# Fitting an antibody to intraflagellar transport protein 25 homolog

Exposed aromatic rings lie beside acidic side chains at this site on intraflagellar transport protein 25 homolog. The chemical problem is to cover the greasy surface without leaving charged groups cut off from both water and a partner. All structures and binding outcomes here are computed, not measured.

Target sequence: MLDVALASAGAQVVLATSSDENFPPENIIDGSGSTFWLTTGLFPQEFIISFTNLMNINNIRLLTTNVEGLSIERSVQNEPVNFEPLTEKVLEFVEGELQSEDIQVDATTAHHLRFVIKSGFDHFISIHRVNVNGSAVH

Starting antibody Fv: VH: QVQLVQSGAEVKKPGASVKVSCKASGYSSVIVNFHWVRQAPGQGLEWMGRILFPAGEKKYAPRLQDRVTMTRDTSTSTVYMELSSLRSEDTAVYYCARRLSYREYYWGQGTTVTVSS VL: DVVMTQSPLSLPVTLGQPASISCKSSQSLLHSNGRTFLNWFQQRPGQSPRRLIYEVSNRDSGVPDRFSGSGSGTDFTLKISRVEAEDVGVYYCMQDTPSSDTFGQGTRLEIK

A model of the two together, with the target as the first chain:
Amino acid sequence: MLDVALASAGAQVVLATSSDENFPPENIIDGSGSTFWLTTGLFPQEFIISFTNLMNINNIRLLTTNVEGLSIERSVQNEPVNFEPLTEKVLEFVEGELQSEDIQVDATTAHHLRFVIKSGFDHFISIHRVNVNGSAVH
Amino acid sequence: QVQLVQSGAEVKKPGASVKVSCKASGYSSVIVNFHWVRQAPGQGLEWMGRILFPAGEKKYAPRLQDRVTMTRDTSTSTVYMELSSLRSEDTAVYYCARRLSYREYYWGQGTTVTVSS
Amino acid sequence: DVVMTQSPLSLPVTLGQPASISCKSSQSLLHSNGRTFLNWFQQRPGQSPRRLIYEVSNRDSGVPDRFSGSGSGTDFTLKISRVEAEDVGVYYCMQDTPSSDTFGQGTRLEIK
């Protein structure tokens, strides 16, 4: 199992609904928990991660700040279209620490993942890392 | 437990600068807004600005933006507010405050700054 | 900028009687996510402010249930059902936005 969401593995953030020049959405997939994407607009906020190929995925790990309502969708198509619901979460506020989620996904294939942040605990949120363990579909 | 501890009282002359510190243990791994609010004697609360810790991004009240500087030191978990070109009307108690979320708003103990000739 | 206007600015009250403080904003405080970030703060003599109410009507931890908040849009009210001696102080409404926070002028509550 490999992290298929790493930029070094060829993944890309193909959409983000807001961007601060100093904290851009590419920081989500650089493999570091110390860099982050910082939102600059109103909710909802979203981003899309595209893998190099269709992948079998096992789990999705997130390190975040201030995220409350989260929806994750997937697409198996070559383009990031026709997303289907995968999971919904309401994250707990965590004082002084990053929010850490490890979401198990059973028998899931995806070429693209869409993350929709519906609400937050402040006017902004940050995504420090998304880790997706999986492998290519042959 | 997180506590906001501010530096001690200051007496300054007109035209000088003052730098107030606010120590905020426990925030090195998350992004938190720290606000500065002042209160002149017998007056209401005035928002001065905010700084994101540890990121360093800041926003100042327009009336003060030419004279206020907010900084942070991540190694000591401290935020700073510096006000330059002091006038007698800058005499006030200066509070740092942390917005934990929309649900929590914690205040430091305040720092009295007196500007007199 | 959002202007917050409180009334009355001075509120003398007899112990055990109700008190009501009005706060009006110059524009709607309803966010696109359906939440309204209107807060009430209390500042007792010689103390730092403390928050009483967040998001219009929610009491902070440790706030007595005689305090209640209500309102929507641009019009908000803080009520104290039965004023006690420890309630003496100045009450502020406050709105927050991504760009700035704005306080009302304050309402001084006194026992007459």

H: and L: mark the antibody's heavy and light chains, and residues without a prefix belong to the target. Numbering is sequential along each chain. Each step mutates the parent, the best design so far.

## The heavy-chain loops and their light-chain neighbours

Is H:Val30Ala/H:Ile31Tyr an improvement over the parent? No, it is predicted to be a step backward. In the parent's CDR-H1, H:Val30 rests against Gly96 and Glu97, and H:Ile31 against Phe36 and His128. The variant cannot be placed reliably on the target, so contacts cannot tell us whether the smaller alanine or the bulkier tyrosine is responsible.

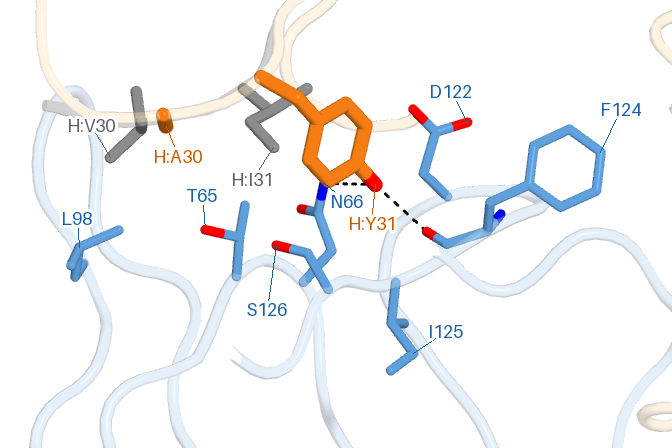
H:Val30Ala/H:Ile31Tyr near Thr65, Leu98 and Phe124, with old side chains gray, new ones orange and target residues blue. The close-ups each come from a single predicted structure, whose polar contacts are dashed; some don't hold up in repeat predictions, and the text doesn't count them.

Does H:Arg99Ser/H:Leu100Gly bind less well than the parent? Yes, far less well in the prediction. In CDR-H3, H:Arg99 forms a salt bridge with Asp122, while H:Leu100 lies against Phe93 and Glu95. No dependable pose emerges for the variant. Losing the charge, the hydrophobic bulk or both could account for this.

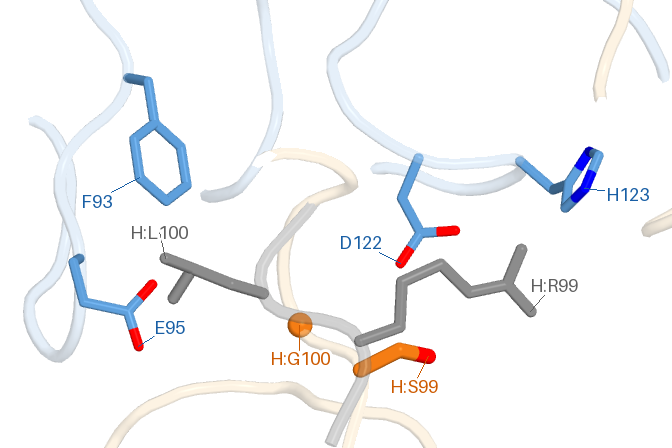
H:Arg99Ser/H:Leu100Gly beside Phe93, Glu95 and Asp122.

What happens to binding with H:Tyr102His/L:Asp96Glu/L:Thr97Ser? It is predicted to fall steeply. H:Tyr102 pairs its backbone with that of Phe121 and hydrogen-bonds to Asp122 and His123. In CDR-L3, L:Asp96 also bonds to His123, which L:Thr97 grazes. All three mutations alter the surroundings of one histidine, but the variant's placement is uncertain and none can be blamed alone.

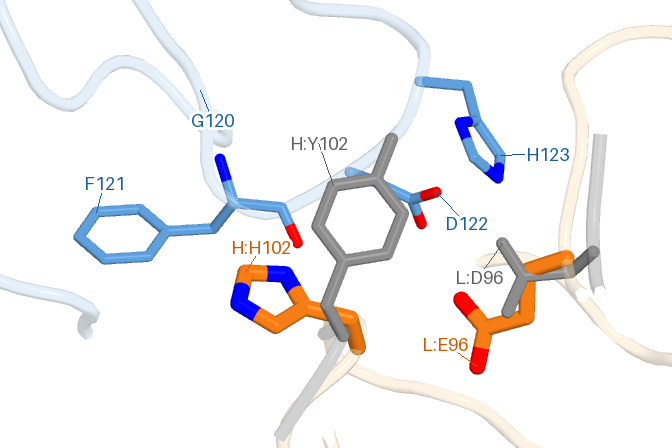
H:Tyr102His/L:Asp96Glu around Phe121, Asp122 and His123.

How does H:Asn33Ser/H:Tyr102Phe rate as a modification? It is most likely beneficial to predicted binding, and becomes the parent. H:Asn33 leaned on Phe124, whereas serine only brushes it and Asp122. H:Phe102 gives up the tyrosine's other hydrogen bonds but keeps the backbone pairing and the packing along Phe121, Asp122 and His123, suggesting that the hydroxyl is dispensable. Elsewhere, L:Asp96 switches to a backbone hydrogen bond with His123, and H:Leu100 leaves Phe93. These contacts do not readily explain the gain.

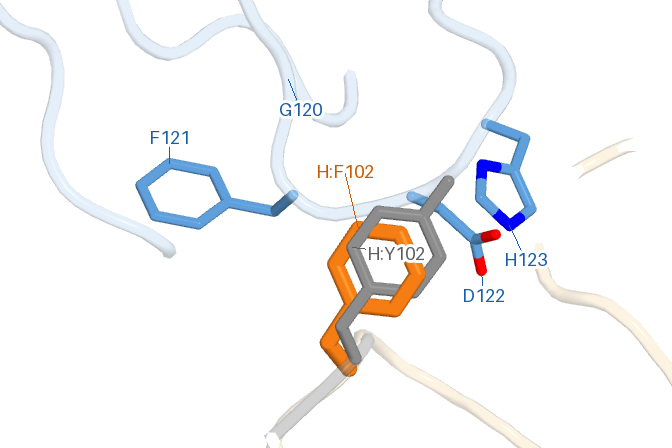
H:Tyr102Phe against Phe121, Asp122 and His123.

Is H:Leu52Tyr/H:Ser101Ile/H:Tyr106Arg an improvement over this parent? No, it is a large predicted setback. H:Leu52 sits on Leu38 and Phe124, H:Ser101 meets Phe93 and Phe121, and H:Tyr106 just reaches Glu95. Larger side chains at the two packed positions may crowd the interface, though the variant gives no trustworthy pose to check.

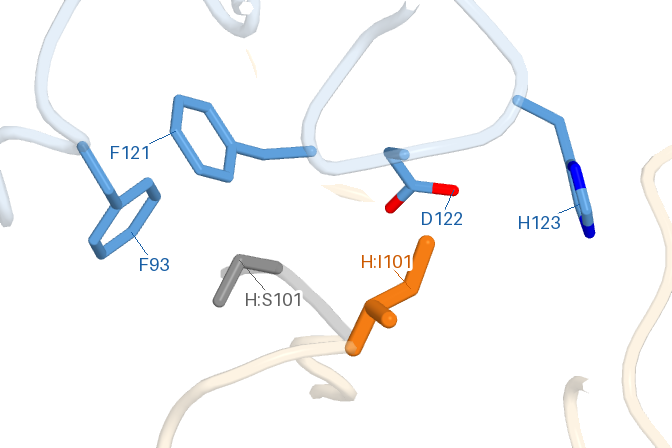
H:Ser101Ile near Phe93 and Phe121, with the variant laid onto the parent's pose.

## The light-chain edge and nearby charges

Does L:Asn33Asp/L:Thr97Ser bind less well than the parent? No, it is predicted to bind better, and both mutations are carried forward. In CDR-L1, L:Asn33 only grazed Phe43. Aspartate also comes near Ser119 and Lys118, whose positive charge may attract it. L:Ser97 turns a glancing contact with His123 into a backbone hydrogen bond. L:Ser32 now bonds to the Phe43 backbone, and L:Asp96 recovers its earlier bond to His123. This fuller polar network plausibly explains the gain.

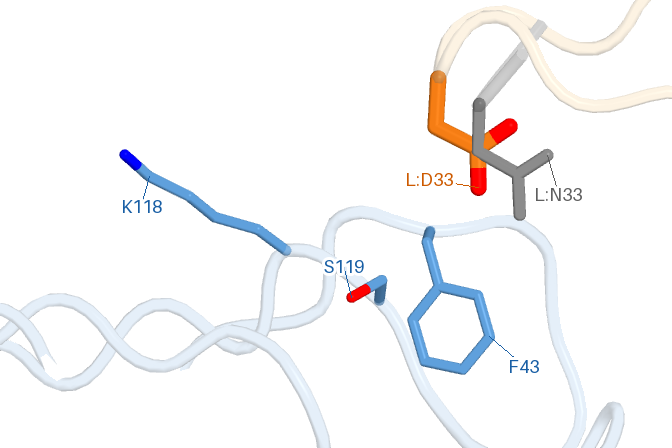
L:Asn33Asp near Phe43, Lys118 and Ser119.

What happens to binding with H:Ser28Thr/H:Arg99Lys? It is expected to stay put, so the parent stands. H:Ser28 scarcely reached Gly96, and threonine finds no lasting contact. Lysine lies against Asp122 and preserves the salt bridge, suggesting that positive charge matters more here than arginine's shape.

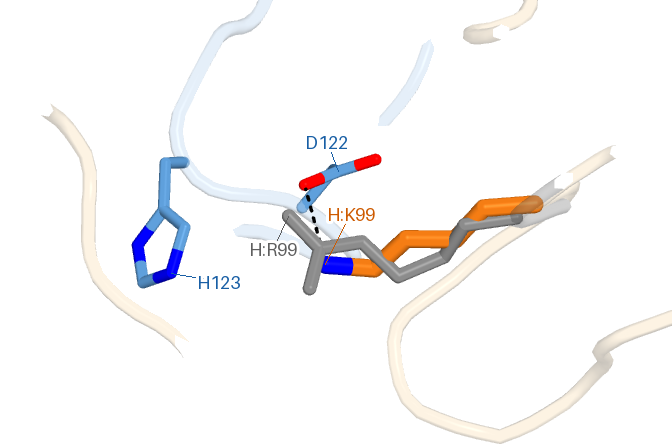
H:Arg99Lys beside Asp122 and His123.

How does H:Glu57Tyr/L:His31Asp/L:Pro98Thr rate? Very harmful to predicted binding. In CDR-H2, tyrosine rests on Leu38 as glutamate did. L:Asp31 loses the histidine's faint contact with Leu42. L:Pro98 nestled against Leu42 and His123, but threonine merely skims His123. Losing the proline's packing and rigidity is a plausible cause, although it is not tested alone.

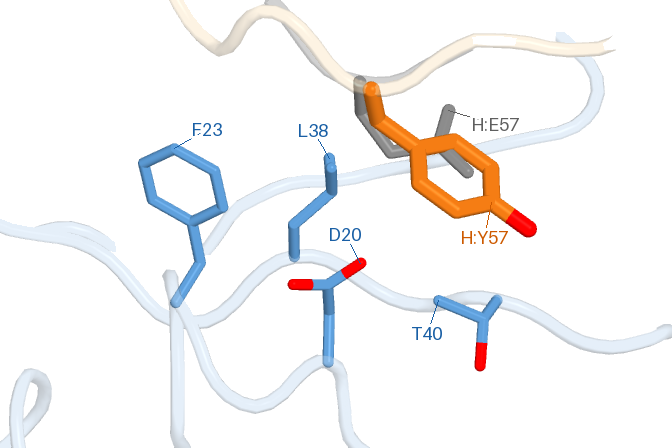
H:Glu57Tyr among Asp20, Phe23, Leu38 and Thr40.

## The aromatic patch and the Asp122 loop

Is H:Ile31Tyr/H:Pro54Phe an improvement over the parent? Yes, modelled binding improves, and this becomes the parent. H:Ile31 covered Phe36 and Phe124, while H:Pro54 had no stable contact. Now H:Phe54 covers those rings and Ser126, and H:Tyr31 lies across Thr65, Gly96, Glu97 and Leu98. H:Val30 releases Gly96 and Glu97, but H:Tyr27 meets Glu95, H:Leu100 returns to Phe93, and H:Ser101 gains a backbone hydrogen bond to Asp122.

The same tyrosine fared poorly alongside H:Val30Ala in the starting design. Its value may depend on its neighbours, here a phenylalanine that fills the patch isoleucine vacates.

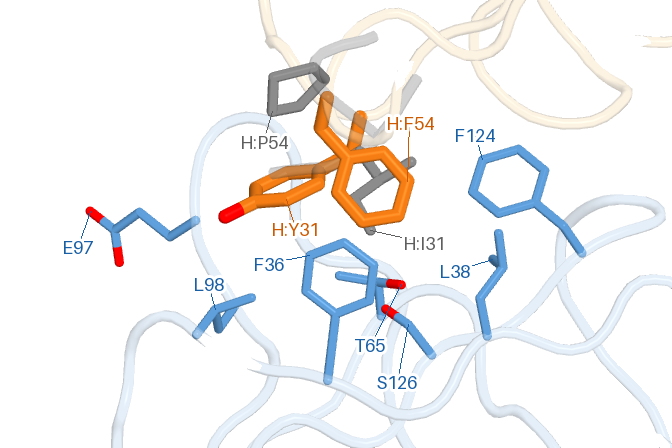
H:Ile31Tyr/H:Pro54Phe with Phe36, Thr65, Leu98 and Phe124.

Does H:Phe102His/L:Asp33Glu bind less well than the parent? No, about as well in the prediction, and the parent is retained. Histidine reproduces the phenylalanine's backbone pairing and packing, glutamate keeps the aspartate's light contacts, and H:Lys59 gains a hydrogen bond to Thr40. Histidine at H:102, part of an earlier failure, is thus tolerated in this setting.

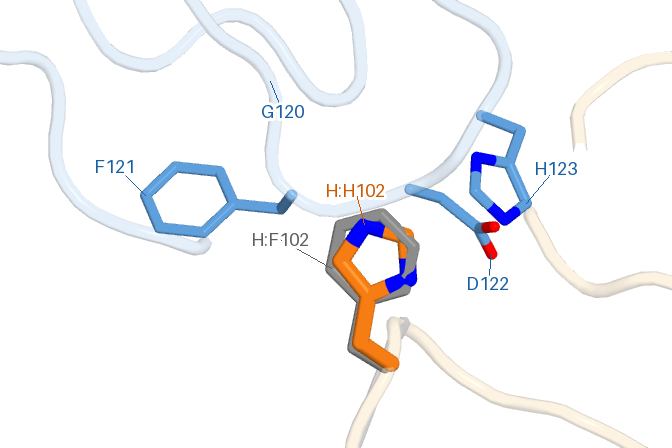
H:Phe102His alongside Phe121, Asp122 and His123.

What happens to binding with H:Phe54Asn/H:Arg99Asn? It is predicted to drop sharply. H:Asn54 leaves Phe124 and Ser126 and hardly reaches Phe36. Neutral H:Asn99 only grazes Asp122, with no salt bridge. H:Tyr31 also loses Gly96, and H:Ser101 loses its hold on Phe121 and Asp122. Aromatic cover and charge pairing disappear together, so either loss could dominate.

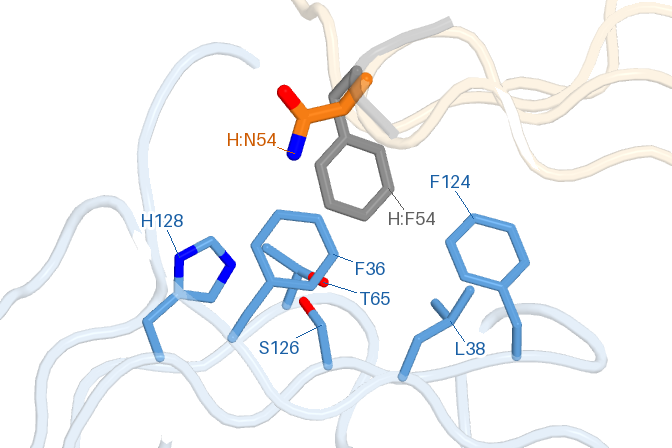
H:Phe54Asn near Phe36, Phe124 and Ser126.

How does H:Leu52Ile/H:Arg99Lys/L:Asp96Glu rate? Beneficial, according to the prediction, and all three mutations pass into the parent. H:Ile52 keeps Phe124 but lets go of Leu38, while nearby H:Phe54 adds His128. H:Lys99 maintains the Asp122 salt bridge. The longer L:Glu96 keeps the hydrogen bond to His123 and now also packs against it, though this mutation too belonged to an earlier losing combination. Since lysine was previously part of a neutral step, the gain may come from the altered packing.

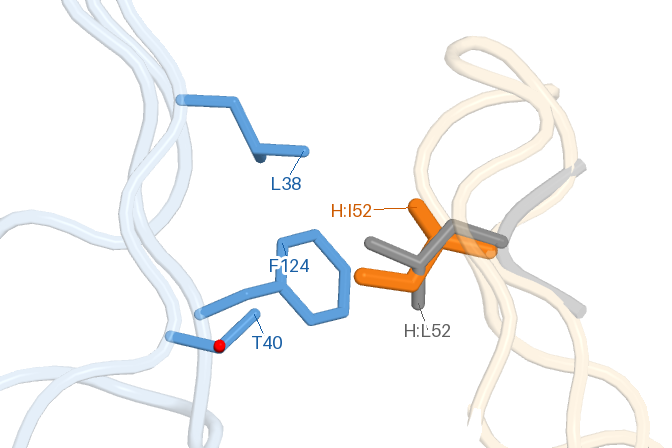
H:Leu52Ile beside Leu38, Thr40 and Phe124.

Is H:Phe102Leu/H:Glu104Arg an improvement over the parent? No, predicted binding weakens. Leucine retains the phenylalanine's backbone pairing and packing partners, and arginine replaces a like-charge encounter with Glu95 by a salt bridge. The contacts look favorable and do not explain the result. A flat ring may fit H:102 better, but the two mutations are not separated.

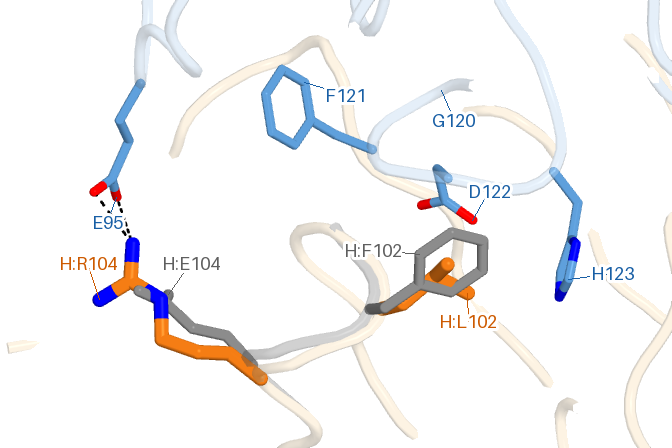
H:Phe102Leu/H:Glu104Arg with Glu95, Phe121, Asp122 and His123.

Does H:Phe54Leu/L:Phe37Asp bind less well than the parent? Yes, computed binding is far weaker. H:Leu54 keeps Phe36 but loses Phe124, Ser126 and His128. L:Asp37 still meets His123, though with a carboxylate in place of a ring. Nearby, L:Arg35 loses its salt bridge to Glu68 and its hydrogen bond to the Gly120 backbone. Leucine may be too small to span the patch, and the new charge may divert the arginine.

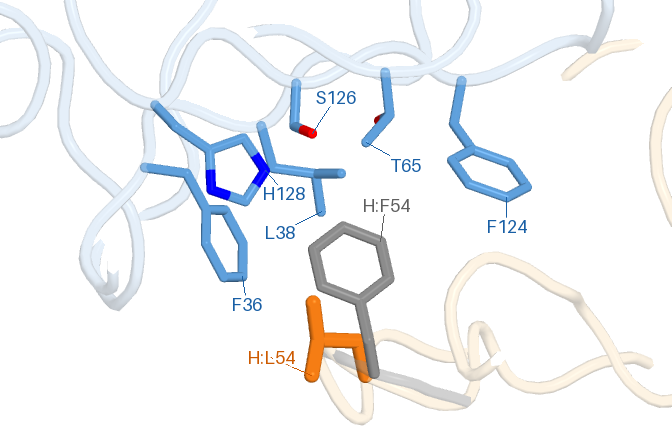
H:Phe54Leu near Phe36, Phe124, Ser126 and His128.

## The whole interface

The best design is the parent established by H:Leu52Ile/H:Arg99Lys/L:Asp96Glu. It also carries H:Asn33Ser/H:Tyr102Phe, L:Asn33Asp/L:Thr97Ser and H:Ile31Tyr/H:Pro54Phe. It is predicted to bind far better than the starting design, with a confidently modelled interface.

Final sequence: VH: QVQLVQSGAEVKKPGASVKVSCKASGYSSVYVSFHWVRQAPGQGLEWMGRIIFFAGEKKYAPRLQDRVTMTRDTSTSTVYMELSSLRSEDTAVYYCARKLSFREYYWGQGTTVTVSS VL: DVVMTQSPLSLPVTLGQPASISCKSSQSLLHSDGRTFLNWFQQRPGQSPRRLIYEVSNRDSGVPDRFSGSGSGTDFTLKISRVEAEDVGVYYCMQESPSSDTFGQGTRLEIK

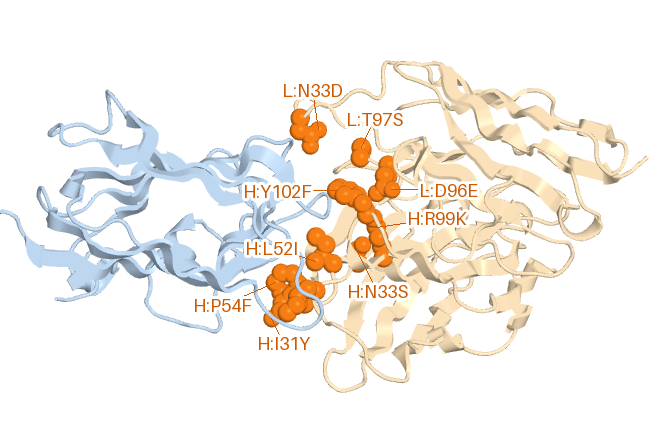
The final complex, with the target pale blue, the binder pale orange and side chains that differ from the start as orange spheres.

Because every step combines mutations, preferences at single positions are inferences. On the Phe36 and Phe124 patch, the predictions favor an aromatic ring at H:54 and an aliphatic side chain at H:52, with tyrosine at H:31 reaching toward Thr65 and Leu98.

Along the Asp122 loop, they favor lysine or arginine at H:99 and a ring at H:102, whose backbone pairs with Phe121. Between these, H:Leu100 and the small H:Ser101 meet Phe93. His123 is best surrounded by an acidic hydrogen-bond partner at L:96, L:Phe37 and L:Pro98, with L:Arg35 free to reach Glu68 and Gly120.

The predictions disfavor combinations that neutralize H:99, shrink H:Phe54, add bulk at H:52 and H:101, or put polar residues in place of L:Phe37 or L:Pro98.